Side-chain swaps in a minibinder against Cu-Zn superoxide dismutase

The target is Cu-Zn superoxide dismutase, with the sequence: MYIQHGPYRQTYASETAQAHFLSSPLAPDLKGVVQFYQMPYGVEVFVQVEGLPAFRKGKNGKQIGPHGFHIHEKGVCEIGDGKDPFSSAGEHWNPDHQPHGNHAGDFPVLFSNQGRARMIFFTDRFNVRDIIGKSVIIHEGPDDYQSQPSGDAGKRLACAVIERS

The starting minibinder has the sequence: MIRIYLDPDFAGWSPRQYLLQVGYLLKMARAAVERGRREEARELVEEAARGARFARELLESEIRRARRR

All structures and effects described here are predictions from a model, and none has been checked by experiment.

The first round changes glutamine 17 to phenylalanine and leucine 20 to glycine, both in the binder's first helix. Gln17 hydrogen-bonds to the backbone of target Ser112 and touches Asn113, while Leu20 rests against target Phe55 and Phe111. Predicted binding is essentially unchanged. The new ring meets target Phe111, which the glycine only grazes, so one nonpolar contact may be making up for another.

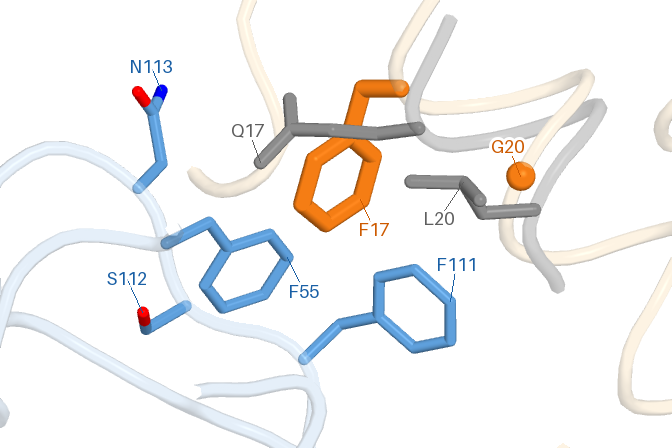
Glutamine 17 to phenylalanine and leucine 20 to glycine near target Phe55, Phe111, Ser112 and Asn113, with old side chains gray, new ones orange and target residues blue. Each close-up shows one of several predicted models, with close polar atoms joined by dashes; the text follows the consensus of the predictions, so the two can differ.

Round two swaps serine 61 to arginine in the second helix, where the serine has no lasting contact with the target. Predicted binding stays about level. The arginine finds no partner either.

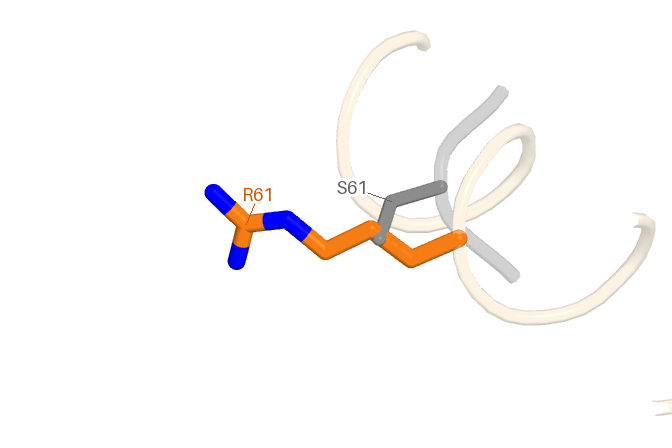
Serine 61 to arginine, with no target residue near enough to show.

Round three takes tyrosine 24 to aspartate and methionine 28 to glutamate in the first helix. Tyr24 lies against target Pro66, Val109, Phe111 and Pro142, and Met28 against target Pro108 and Tyr145. The predicted effect is strongly negative, and the binder can no longer be placed reliably. Carboxylates are costly to bury against nonpolar groups, a plausible cause, though the two swaps cannot be judged separately.

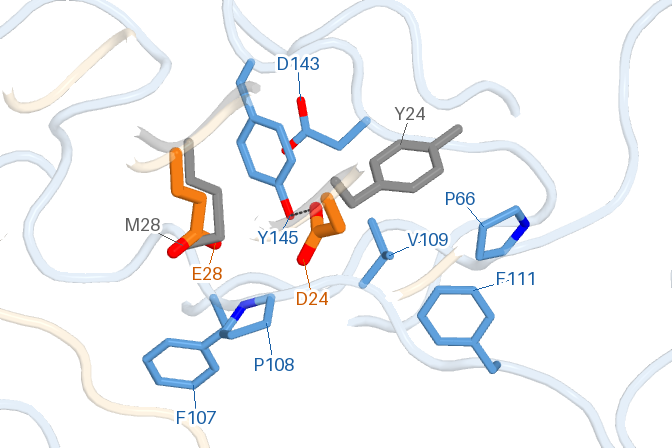
Tyrosine 24 to aspartate and methionine 28 to glutamate near target Pro66, Pro108, Val109, Phe111 and Tyr145.

In round four the swap is arginine 30 to methionine, at a first-helix position that just brushes target Gln146. Predicted binding hardly moves. Methionine makes the same glancing contact, suggesting that the charge matters little here.

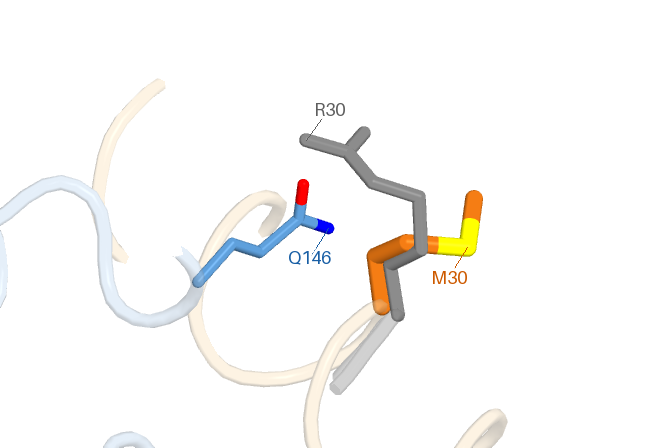
Arginine 30 to methionine beside target Gln146.

Round five pairs tyrosine 24 to leucine with arginine 35 to serine. The tyrosine covers the target's nonpolar patch around Val109, and Arg35, late in the same helix, hydrogen-bonds to the backbone of target His100 and touches Asn102. The pair is predicted to weaken binding, and the binding mode becomes uncertain. Losing the broad ring, the long polar side chain or both could be responsible.

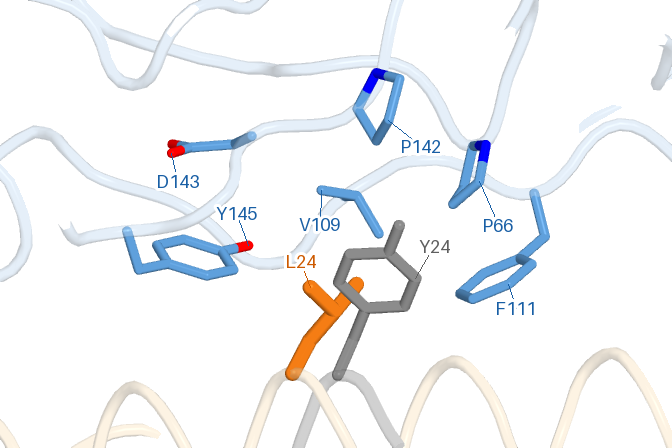
Tyrosine 24 to leucine near target Pro66, Val109, Phe111 and Pro142.

Round six combines methionine 1 to glutamate with tyrosine 24 to phenylalanine. Met1, at the binder's tip, touches target Phe122 and hydrogen-bonds through its backbone to target Asp124; Tyr24 sits on the nonpolar patch. Predicted binding is reduced, with no dependable placement of the binder. A glutamate might be repelled by target Asp124, but this round alone cannot distinguish that from the loss of the tyrosine's hydroxyl.

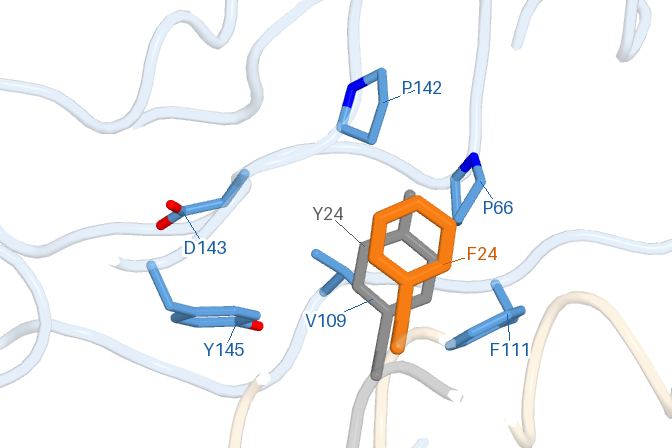
Tyrosine 24 to phenylalanine near target Pro66, Val109, Phe111 and Pro142.

Round seven changes leucine 20 to arginine, where the leucine leans on target Phe55 and Phe111. The predicted effect is roughly neutral. Arginine reaches both rings, presumably because its hydrocarbon stem and flat head can lie along aromatic surfaces. With the earlier glycine, this suggests a permissive position.

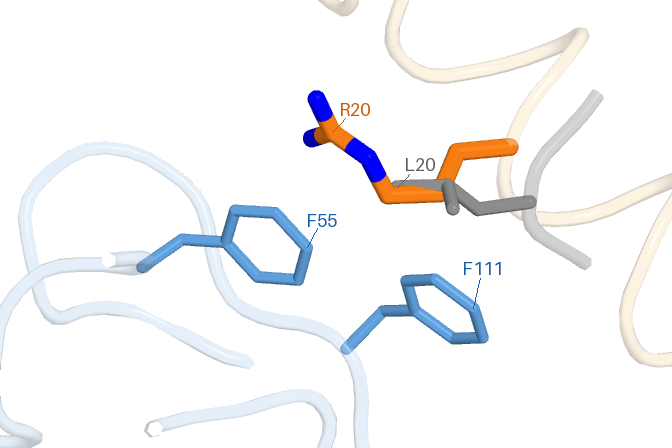
Leucine 20 to arginine beside target Phe55 and Phe111.

The eighth round swaps isoleucine 4 to glutamate in the binder's strand, where the isoleucine presses against target Pro108. This is predicted to weaken binding, and the model settles on no trustworthy complex. The likely problem is a charge in a sheltered, nonpolar spot; glutamate also favors strands less than isoleucine does.

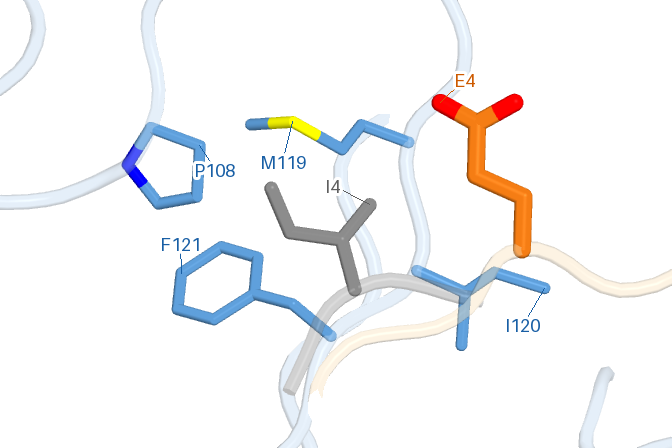
Isoleucine 4 to glutamate, laid onto the earlier design's pose, near target Pro108, Met119, Ile120 and Phe121.

Round nine changes glutamine 17 to arginine, replacing the side chain that meets target Ser112 and Asn113. Predicted binding remains about the same. Arginine keeps the hydrogen bond to the Ser112 backbone and reaches target Phe55, while binder Ile2 and Tyr5 give up some packing. The gains and losses may cancel.

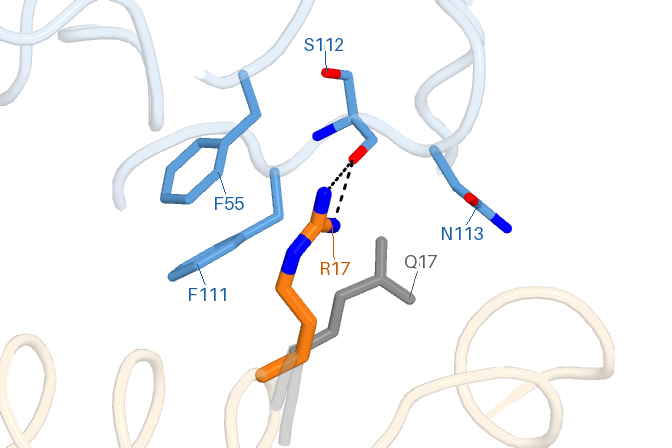
Glutamine 17 to arginine among target Phe55, Phe111, Ser112 and Asn113.

In round ten, isoleucine 2 to methionine alters a strand residue that touches target Pro108 and Arg125. There is little change in predicted binding. Methionine retains only the proline contact, and binder Arg35 loses its bond to target His100. A flexible nonpolar side chain of similar size appears sufficient.

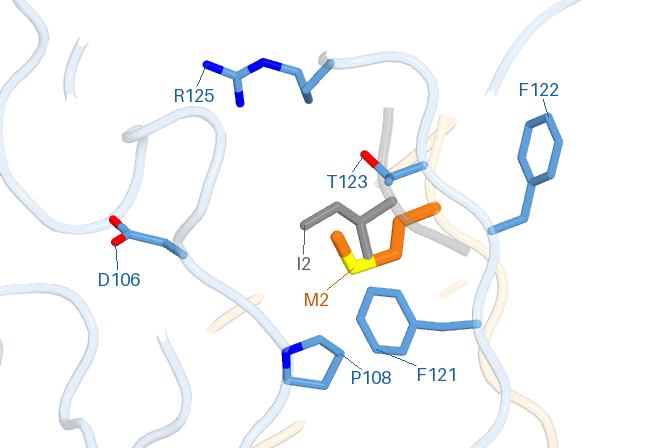
Isoleucine 2 to methionine near target Pro108, Phe121 and Arg125.

Round eleven makes the swap tyrosine 24 to glycine, removing the side chain that spans target Pro66, Val109, Phe111 and Pro142. The predicted effect is negative, and the binder's position is left in doubt. This isolated swap shows that the tyrosine matters in the model, probably because it covers the patch, though glycine can also loosen a helix.

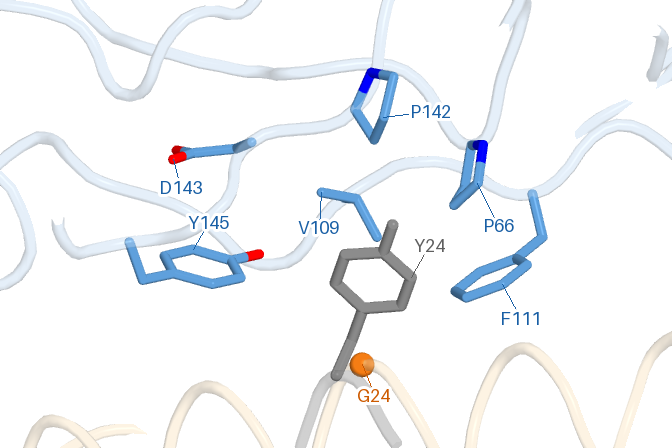
Tyrosine 24 to glycine near target Pro66, Val109, Phe111 and Pro142.

Round twelve joins isoleucine 2 to tryptophan with tyrosine 24 to leucine. The old residues touch target Pro108 and Arg125, and the patch around Val109, respectively. Predicted binding is sharply reduced, and no reliable arrangement emerges. Tryptophan may crowd the strand while leucine underfills the patch, but their shares of the loss are unknown.

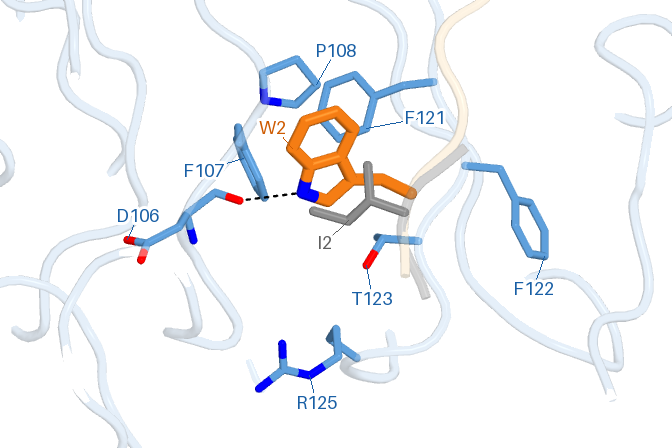
Isoleucine 2 to tryptophan near target Pro108, Phe121 and Arg125.

Round thirteen makes tyrosine 24 to phenylalanine on its own, again at the target's nonpolar patch. Predicted binding is practically unchanged. Phenylalanine keeps the contacts with target Pro66, Val109, Phe111 and Pro142, so the ring seems to count and the hydroxyl to be dispensable. The loss in round six therefore points to binder Glu1, alone or in combination.

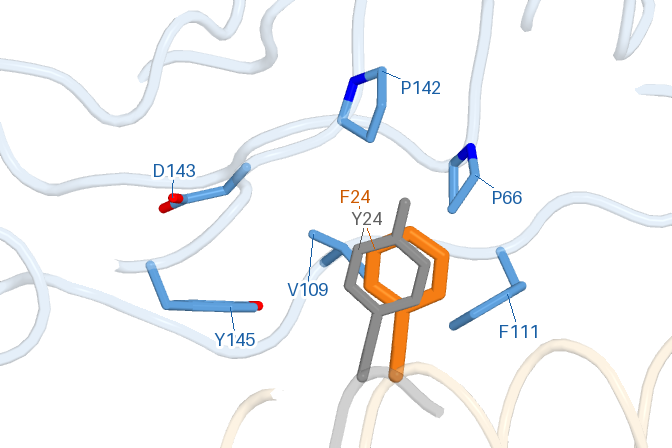
Tyrosine 24 to phenylalanine against target Pro66, Val109, Phe111 and Pro142.

Round fourteen swaps glutamate 34 to leucine near the end of the first helix, where the glutamate hydrogen-bonds to target Gln146. The predicted effect is close to nil. Leucine makes no persistent contact, and the bond from binder Arg35 to target His100 also lapses. Such peripheral hydrogen bonds probably add little, since water can replace them.

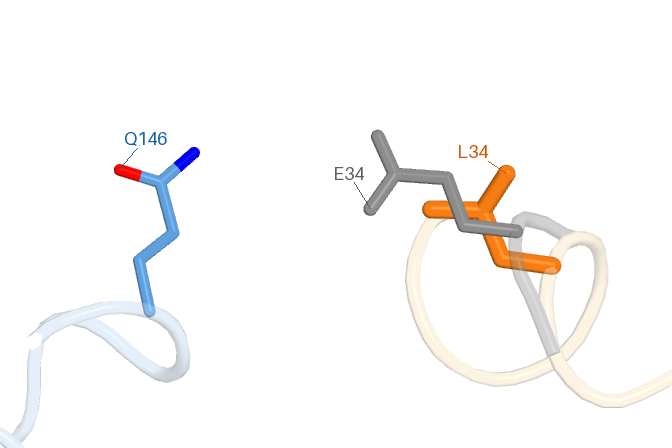
Glutamate 34 to leucine beside target Gln146.

Round fifteen couples glutamine 21 to alanine with tyrosine 24 to aspartate. Both old residues touch target Phe111, the tyrosine as part of its wider patch. Together the swaps are predicted to weaken binding, leaving the complex poorly defined. This fits the apparent need for a ring at binder position 24, although the alanine may contribute. The working design is still the starting sequence.

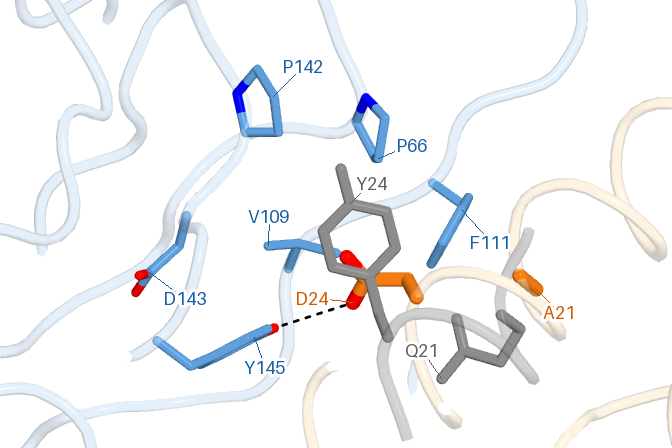
Glutamine 21 to alanine and tyrosine 24 to aspartate near target Pro66, Val109, Phe111 and Pro142.

Round sixteen changes alanine 31 to methionine in the first helix, where the alanine scarcely reaches target Tyr145. Predicted binding is greatly improved, and this variant becomes the working design. Methionine lies against that tyrosine, as now does binder Lys27, which also hydrogen-bonds to the backbone of target Asp144. Binder Trp13 gains contact with target Ser112, while binder Ile2, Tyr24 and Arg35 lose some contacts. The longer nonpolar side chain probably fills a gap and helps seat the helix.

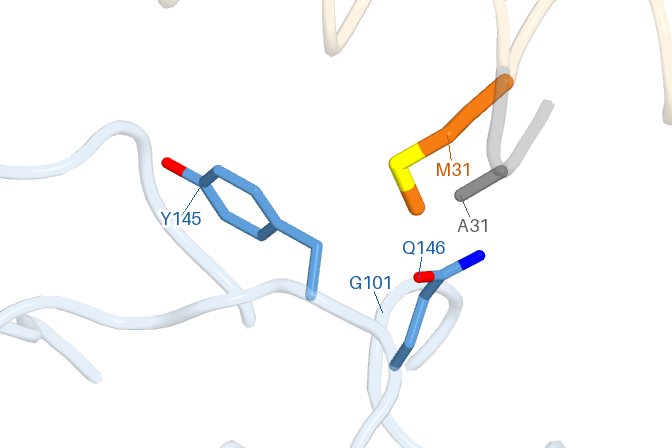
Alanine 31 to methionine near target Gly101, Tyr145 and Gln146.

Round seventeen swaps methionine 28 to arginine, where the methionine in the working design rests on target Tyr145. The predicted effect is positive, and the swap is kept alongside Met31. Arginine preserves that contact and hydrogen-bonds to the target backbone at Gly101 and Asp106. The binder shifts, its strand gaining contacts with target Pro108, Phe121 and Phe122 while binder Tyr5 loses its hold on target Ile120 and Phe121. Arginine probably suits the site because it can both pack and donate hydrogen bonds to carbonyls, donation that the glutamate of round three could not offer.

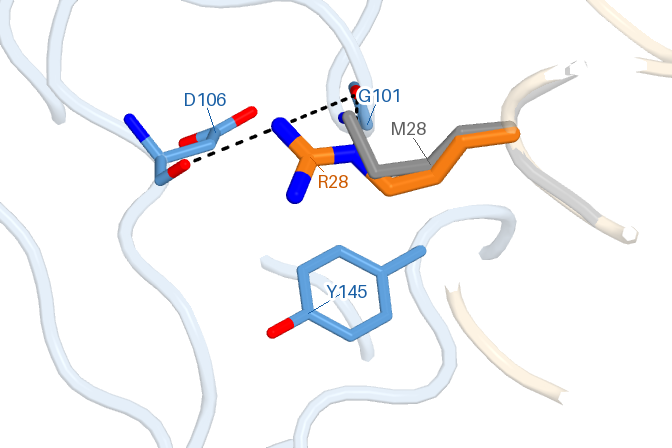
Methionine 28 to arginine near target Gly101, Asp106 and Tyr145, with the old binder laid onto the new pose.

Round eighteen makes glutamate 47 to aspartate and phenylalanine 54 to tyrosine, at second-helix positions with no sustained target contact. The pair is predicted to strengthen binding, and both swaps enter the working design. Neither new residue engages the target, yet the binder shifts again. Its Ile4 meets target Met119 and its Tyr5 regains packing and backbone bonding with target Ile120, while its Met1, Arg3 and Leu6 shed some packing. The contacts do not explain how the swaps act, or which one matters.

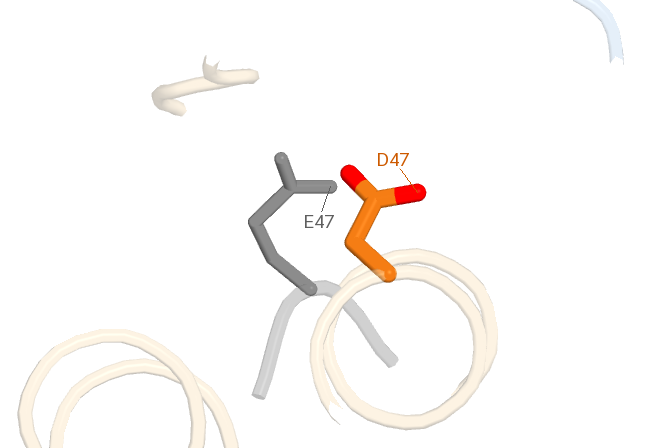
Glutamate 47 to aspartate, with no target residue near enough to show.

Round nineteen makes tyrosine 24 to leucine alone, with the tyrosine now lying against target Pro108 and Tyr145. Predicted binding is reduced, so the swap is dropped. Leucine touches target Val109 and Tyr145 but misses Pro108, and binder Lys27 and Arg28 rearrange their contacts. As in the earlier rounds, nonpolar character alone seems a poor substitute for a broad, flat ring.

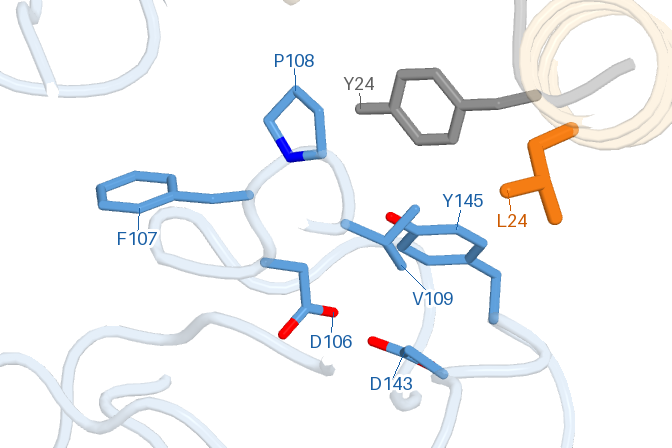
Tyrosine 24 to leucine near target Pro108, Val109 and Tyr145.

The best design is the one from round eighteen, carrying Arg28, Met31, Asp47 and Tyr54. It has a confidently modelled interface and much better predicted binding than the start. Its sequence is: MIRIYLDPDFAGWSPRQYLLQVGYLLKRARMAVERGRREEARELVEDAARGARYARELLESEIRRARRR

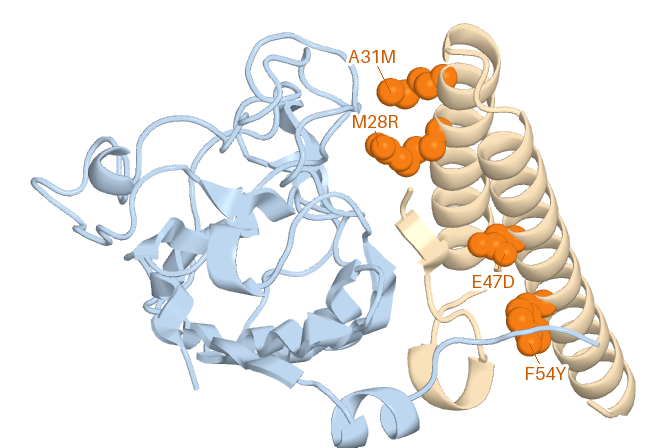
The whole final complex, with the target pale blue, the binder pale orange and the side chains that differ from the start as orange spheres.

For this target, the predictions favor a strand that pairs with the backbone at target Ile120, Phe122 and Asp124, with nonpolar binder residues at positions 2 and 4 facing target Pro108. Binder Phe10 and Trp13 add packing around target Met119, though neither is varied here. Along the first helix, the predictions favor an aromatic ring at binder position 24, an arginine at 28 that can donate hydrogen bonds around target Gly101, and a methionine at 31, which first meets target Tyr145 and ends up against Asn102. Binder positions 17, 20, 30, 34 and 61 tolerate the swaps tried, and the benefit of Asp47 with Tyr54 remains unexplained.

The predictions argue against glutamate at binder position 4 and against small, aliphatic or acidic residues at 24. Glutamate at 1 or 28 and tryptophan at 2 are also suspect, although each appears only alongside another swap.